A minibinder against an AMP-binding protein from Aldersonia

The surface that the binder covered on its target, an AMP-binding protein from Aldersonia, was assembled from helices, strands and loops. A tyrosine, a valine and a histidine formed its centre, and around them lay acidic side chains, an arginine and a loop bearing a tryptophan. All structures and binding effects described here were computed predictions, not experimental findings.

The target had this sequence: MTDATNNRNDARGATQVEELANQLARTLVGYGVGPGTTVVTALRSTEDTRLAQKAVVRAGGRIVPVDPRLPGWRISAVAADARADVGITLGRFLSPLPPTLHWIELDDPGLQEEASAQPAGPLSEYDRIQHPWLPAEAVEMPTAAAKTNDEIRRSPETP

The starting minibinder, 64 residues long, had this one: SKSPEYRVLDRLFIEFKYAKGRDDPDAYRGVEVNDETMREAGREILKSPALSPEDAEAVRRYLQ

Here is the predicted structure of the unmutated complex.
């Protein structure tokens, strides 16, 4: 159900978008999005794209935007090159999207209910350390160790 | 439409992949997300002592 009573004013709308982005970011943290993770956004509207990308950034992740009208194999190749396991989309785009990613549908009522239960204020470092599978120390500052670069040379694969 | 049990397991499967990816970056790369792989992941996830009772129950319901 849509609650239109909160969207009568541009200033109120902008505040609610910021709060919704924070709530969605906390939801994404629960999905394991954070520093070192990449999320594909397969959206078309400017509004949906902005919301999703704010949420990913606030969760600490990186964004790879794709056009959901691209062939699924093309999106799969982009995601594989970026090592993305999670994507954000809408239900109407889902069917042709590659099934090798976990797609989060912004318009799923269950997701919206979960997000609405999250705190709406800005995220702090402590908001990111409560992953089900990550000990508190695993949400850590990277030490000085360099990362390998060999994975960048991989070719895209088509089914 | 996705059930509440599916959404819980979906989150846990993603977390499981990231945990495994620390040791093997190509783990689960290219694996389809479907009922079969969700069930396989769910069985492994239930072995974790870190799983909350609520999440464990949701995964068990999905596996029924």

The binder's first helix lay across the site, with Ile14 against target Tyr31, Val86 and His102. Each candidate carried one mutation and was compared with the current lead, initially the starting design.

Mutating binder arginine 29 to tyrosine was predicted to make recognition of the target deteriorate sharply. This loop arginine had lain close to target Arg83, an apparently unfavorable pairing of like charges. Tyrosine rested against target Ala80 instead, and the binder shifted. Any relief from repulsion seemed outweighed by the loss of something else that arginine supplied.

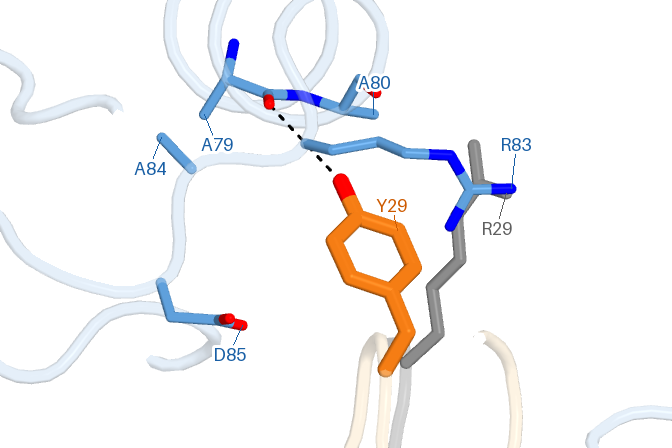
Arginine 29 to tyrosine near target Ala80, Arg83 and Asp85, with the old binder laid onto the new pose, the old side chain gray, the new one orange and target residues blue. Here and below, any dashes link polar atoms that lie close in one sampled model; the description keeps to bonds found in a majority of the models.

With arginine 7 changed to methionine, computed affinity decreased. From the first helix, Arg7 had formed salt bridges with target Asp108 and Glu114 and leaned on Gly110. Methionine met target Leu111 in an altered pose. Neither this nor new contacts at the binder's amino terminus appeared to replace the charge pairing.

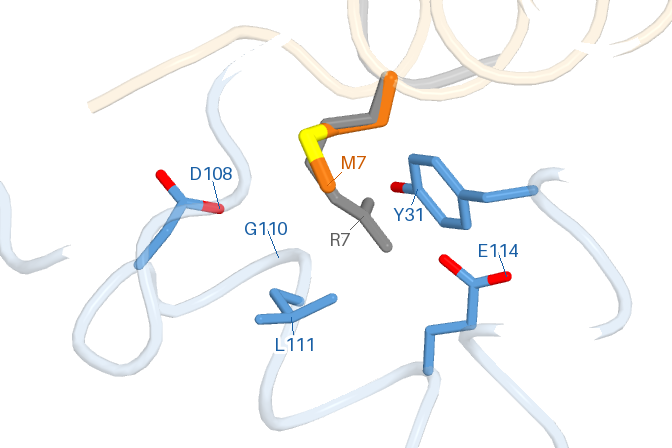
Arginine 7 to methionine near target Asp108, Leu111 and Glu114, with the old binder laid onto the new pose.

The isoleucine 14 to leucine candidate showed essentially unchanged binding in the model. Leucine kept the contacts with target Tyr31, Val86 and His102 and also reached Asp85. The central patch apparently accepted either branching pattern in a hydrophobic side chain of this size. Ile14 was retained.

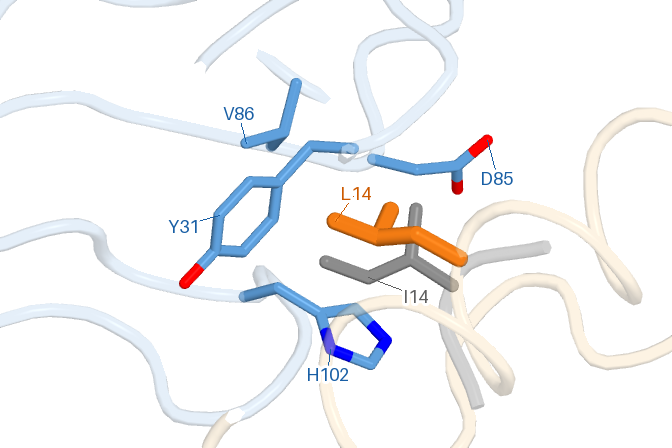
Isoleucine 14 to leucine among target Tyr31, Asp85, Val86 and His102.

The binder with isoleucine 45 changed to alanine was predicted to underperform the current lead by a wide margin. Ile45, in the second helix, had made no lasting contact with the target, yet the mutant could not be placed reliably. Interface contacts did not explain this, though isoleucine may have supported the binder's own fold.

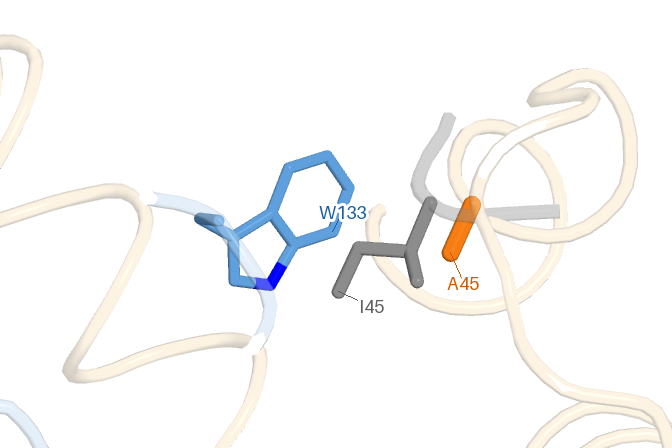
Isoleucine 45 to alanine near target Trp133, with the variant laid onto the earlier pose.

Arginine 11 was mutated to tryptophan, and expected affinity fell far below that of the current lead. On the first helix, Arg11 had lain against target Tyr31 and paired with Glu114. No dependable binding arrangement emerged with tryptophan, whose broad, rigid ring may have been hard to accommodate there.

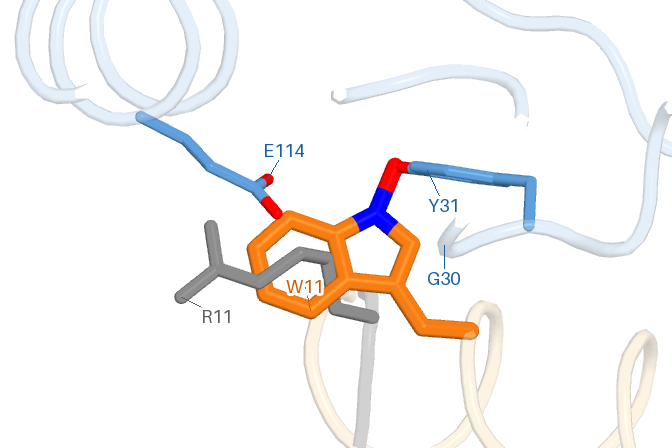
Arginine 11 to tryptophan beside target Gly30, Tyr31 and Glu114.

When valine 33 became tryptophan, modelled recognition deteriorated greatly. Val33 had tied a binder loop to the target through a backbone hydrogen bond with Pro99, while touching His102. The mutant's position on the target was uncertain. A bulky ring plausibly prevented the close approach that a bond between backbones requires.

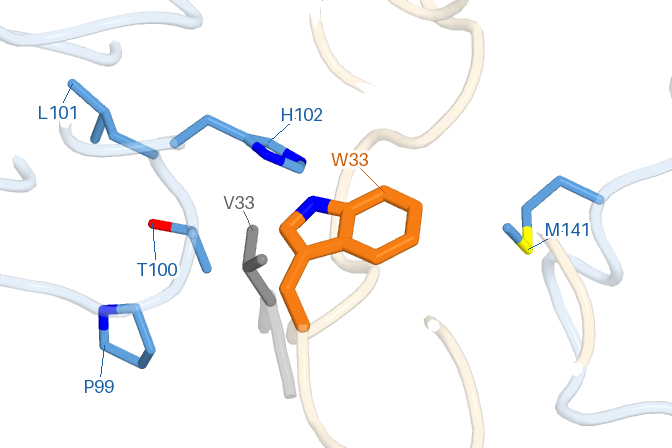
Valine 33 to tryptophan near target Pro99, Thr100, Leu101 and His102.

The predicted affinity of the glutamate 15 to tyrosine candidate was roughly maintained. Glu15, in the first helix, had hydrogen bonded to target His131 and lain against it, Pro132 and Trp133. Tyrosine bonded to the His131 backbone and spread over target Gly30, Gly32, Trp133 and Leu134, while the shifted binder also reached Met141 and Pro142. The broader contact brought no clear advantage, and the mutation was not kept.

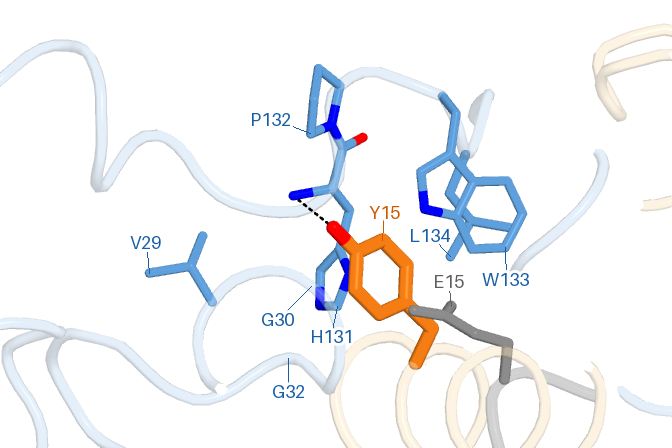
Glutamate 15 to tyrosine near target Gly30, Gly32, His131, Trp133 and Leu134.

The candidate carrying valine 31 to serine fell short of the current lead in predicted binding. Both residues at this loop position only grazed target Pro99 and Thr100, with serine also brushing Ala145. The binder moved, however, and its Ser48 left target Trp133, suggesting an indirect effect through the shape of the loop.

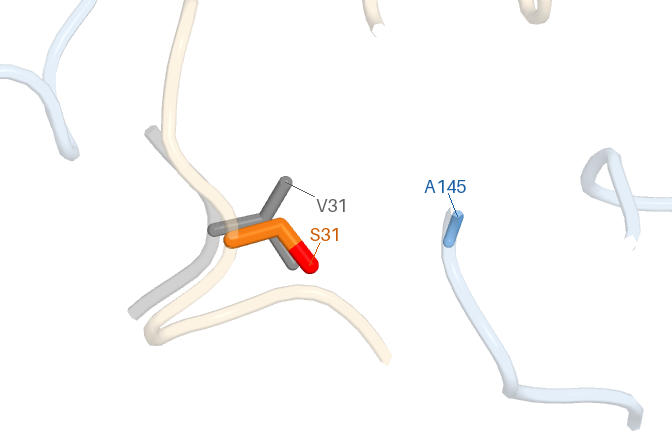
Valine 31 to serine near target Ala145, with the old binder laid onto the new pose.

Glycine 30 was changed to glutamine, and computed affinity approximately matched that of the current lead. Either loop residue made only glancing contact with target Thr100, so the added side chain seemed to have little to engage. Binder Lys2 gained a backbone hydrogen bond to target Asp108, but the lead stayed as it was.

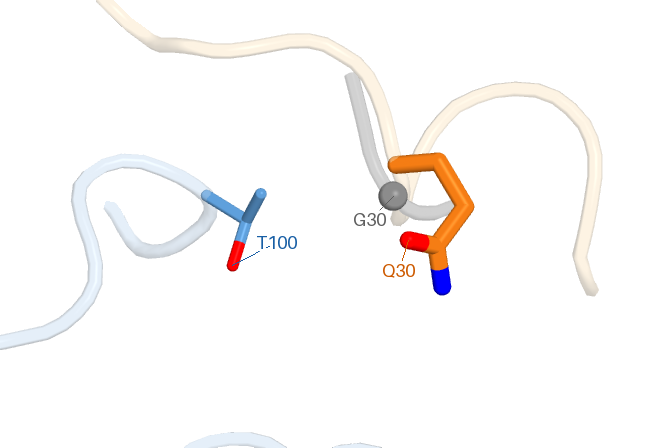
Glycine 30 to glutamine beside target Thr100.

After mutation of alanine 50 to serine, recognition was predicted to continue much as before. Ala50, in a binder loop, had scarcely reached target Pro132, whereas serine settled against Trp133 as the pose changed. This small peripheral exchange appeared neutral and was not carried forward.

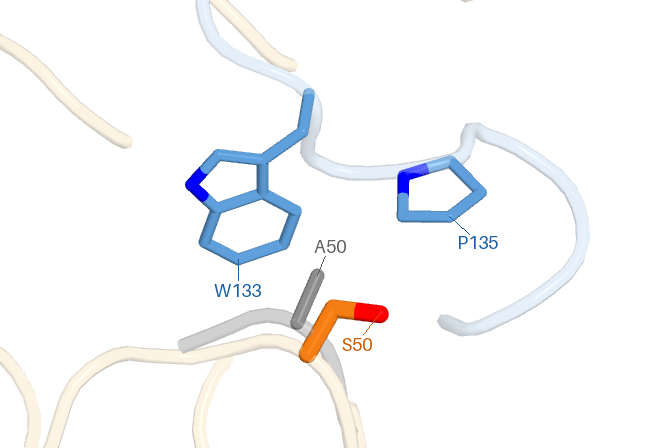
Alanine 50 to serine near target Trp133 and Pro135, with the old binder laid onto the new pose.

For lysine 2 to arginine, modelled affinity increased. In the binder's amino-terminal loop, Lys2 had paired with target Glu105 and hydrogen bonded to the Trp103 backbone. Arginine kept the salt bridge and exchanged Trp103 for packing and a backbone hydrogen bond with target Asp108. The pose shifted, and binder Ser48 lost target Trp133. The broader guanidinium group may have suited this acidic edge, since a similar backbone bond had appeared without benefit in the Gln30 candidate. The Arg2 design became the current lead.

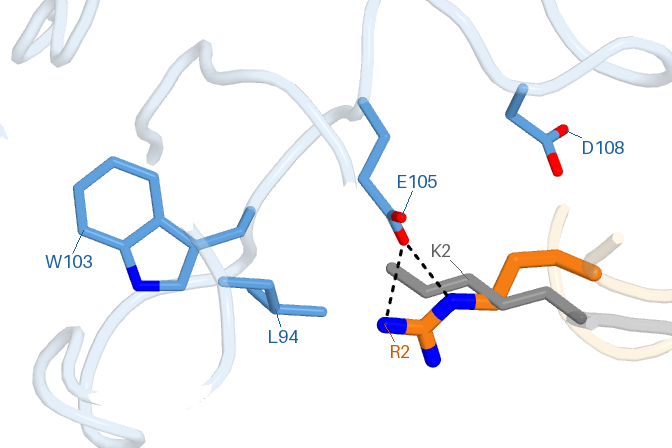
Lysine 2 to arginine near target Trp103, Glu105 and Asp108.

The binder with arginine 29 changed to leucine was expected to bind far less well than this new lead. Arg29 had rested against target Arg83 despite their shared charge. Leucine lay on target Ala80, and binder Ser1 and Arg2 lost their hydrogen bonds to target Asp108. As with tyrosine, an uncharged replacement seemed to disturb the wider fit.

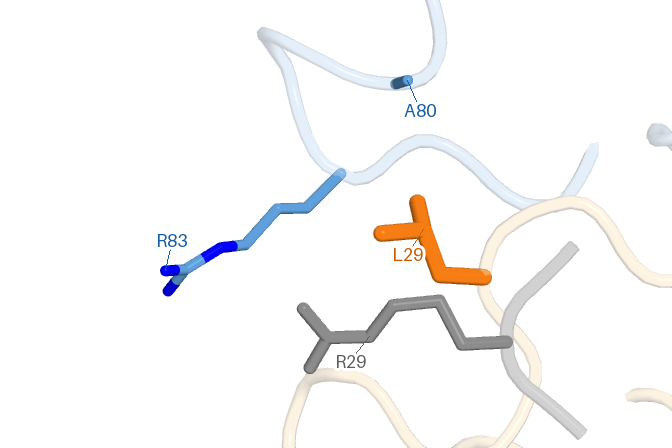
Arginine 29 to leucine near target Ala80 and Arg83.

Glycine 21 was mutated to arginine, and predicted affinity rose far above that of the current lead. Gly21, in the first helix, had had no persistent partner, whereas arginine reached target Asp85 and formed a salt bridge. In the adjusted pose, binder Arg7 packed against target Glu114 and binder Leu12 left target Trp133. The new charge pair probably drove the gain, perhaps helped by arginine's greater preference for helices. This candidate, carrying Arg2 and Arg21, became the current lead.

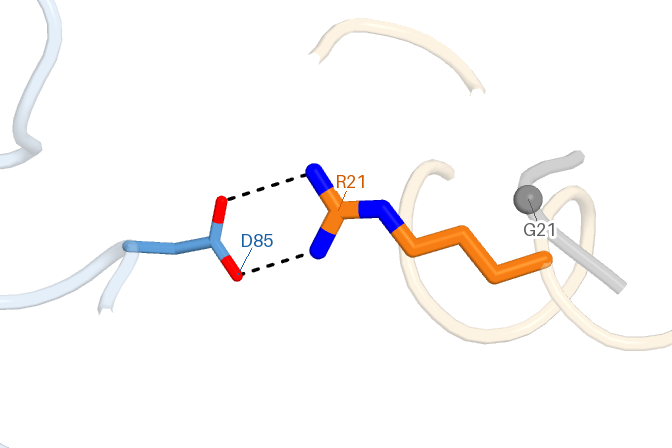
Glycine 21 to arginine beside target Asp85.

When arginine 29 to leucine was repeated on this background, computed recognition again deteriorated severely. Arg29 had by now acquired a salt bridge with target Asp85. Leucine preserved contact with target Arg83 but could not pair with the aspartate, and binder Arg7 and Asp10 lost packing against target Glu114 and Tyr31, respectively. The missing bridge was at most part of the explanation, because replacing Arg29 had been costly before it formed.

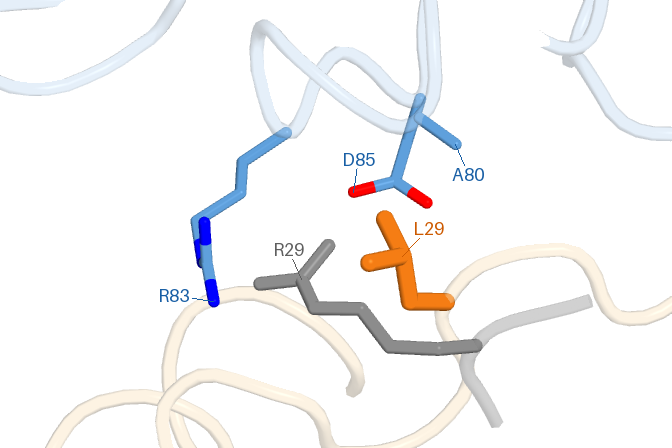
Arginine 29 to leucine near target Ala80, Arg83 and Asp85.

The arginine 11 to alanine candidate largely maintained its predicted affinity. Alanine still touched target Tyr31 in a shifted pose, but gave up Gly30 and the salt bridge with Glu114. That bridge therefore looked dispensable, and the earlier loss with tryptophan more likely reflected bulk than missing charge. The lead kept Arg11.

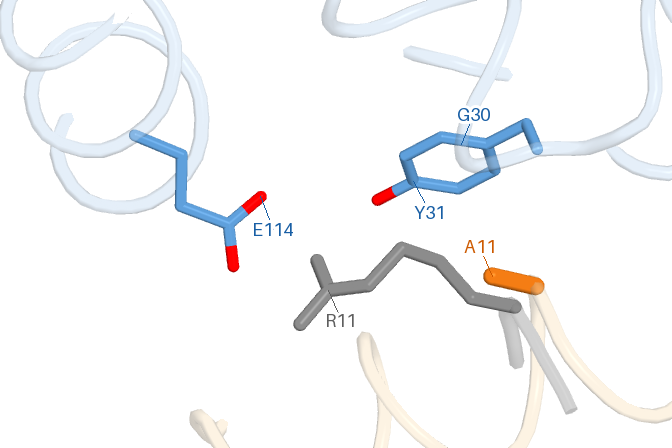
Arginine 11 to alanine beside target Gly30, Tyr31 and Glu114.

The isoleucine 45 to methionine candidate showed reduced binding in the model. Methionine reached target Trp133, a contact that isoleucine had lacked, and the binder moved. Together with the alanine result, this suggested that the branched isoleucine mattered more for shaping the binder than a substitute could repay by touching the target.

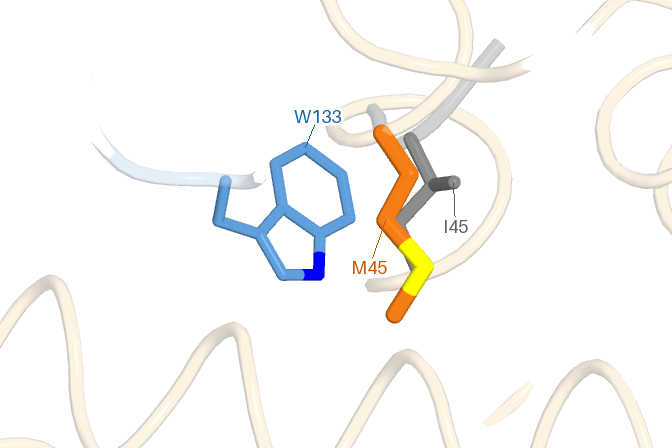
Isoleucine 45 to methionine near target Trp133.

With aspartate 10 changed to alanine, the binder was predicted to trail the current lead by a long way. Asp10, in the first helix, had fitted against target Tyr31 and His102 and hydrogen bonded to the histidine. Alanine hardly reached either ring. Although the displaced binder found new contacts, its Arg7 and Arg11 lost salt bridges to target Asp108 and Glu114, respectively, implying that Asp10 helped position the helix.

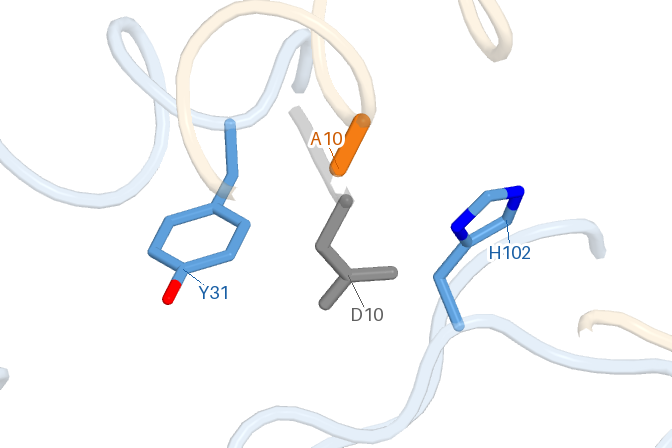
Aspartate 10 to alanine beside target Tyr31 and His102.

Aspartate 10 was mutated to glycine, and computed affinity dropped steeply relative to the current lead. Only a faint contact with target His102 remained. The pose changed, separating binder Arg11 from target Glu114 and undoing the packing of binder Arg29 against target Arg83. Glycine may have loosened the helix, but the similar result with helix-favoring alanine pointed to the lost aspartate contacts as the common cause.

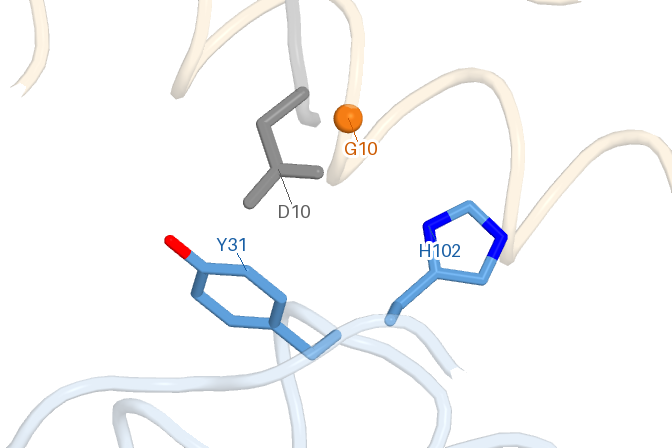
Aspartate 10 to glycine beside target Tyr31 and His102.

The best design overall combined lysine 2 to arginine with glycine 21 to arginine. It had a confidently modelled interface and was predicted to bind far better than the starting design.

Its sequence was: SRSPEYRVLDRLFIEFKYAKRRDDPDAYRGVEVNDETMREAGREILKSPALSPEDAEAVRRYLQ

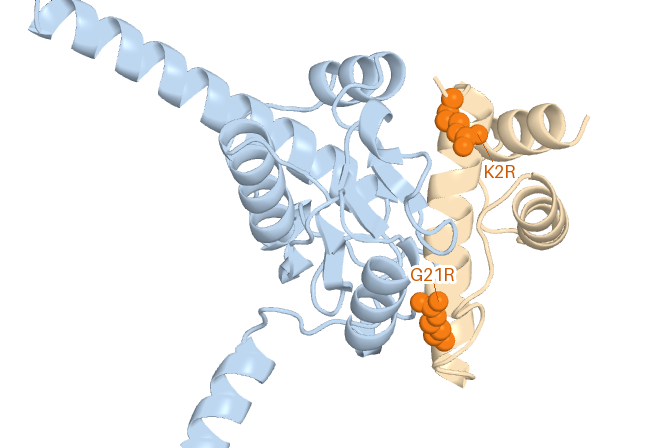
The whole final complex, with the target pale blue, the binder pale orange and the changed side chains, Arg2 and Arg21, as orange spheres.

At the centre of this site, the predictions favored a helix presenting aspartate at position 10 to hydrogen bond with target His102, and isoleucine or leucine at 14 to cover Tyr31 and Val86. Binder Phe13, Lys17 and Tyr18 contributed neighboring contacts but were never varied. Around this core, the predictions favored arginines facing the target's acids, at position 7 for Asp108 and Glu114 and at 21 for Asp85. Arginine was also preferred at 29, despite nearby target Arg83, and at 2, although its contacts did not persist in the final interface.

The predictions further favored keeping valine at binder positions 31 and 33 and isoleucine at 45, while tolerating alanine at 11 and the substitutions tried at 15, 30 and 50. They argued against tryptophan at 11 or 33, against trimming Asp10, and against uncharged replacements for Arg7 or Arg29. Extra contact around target Trp133 brought no predicted gain, whereas giving target Asp85 a positive partner at position 21 brought the largest.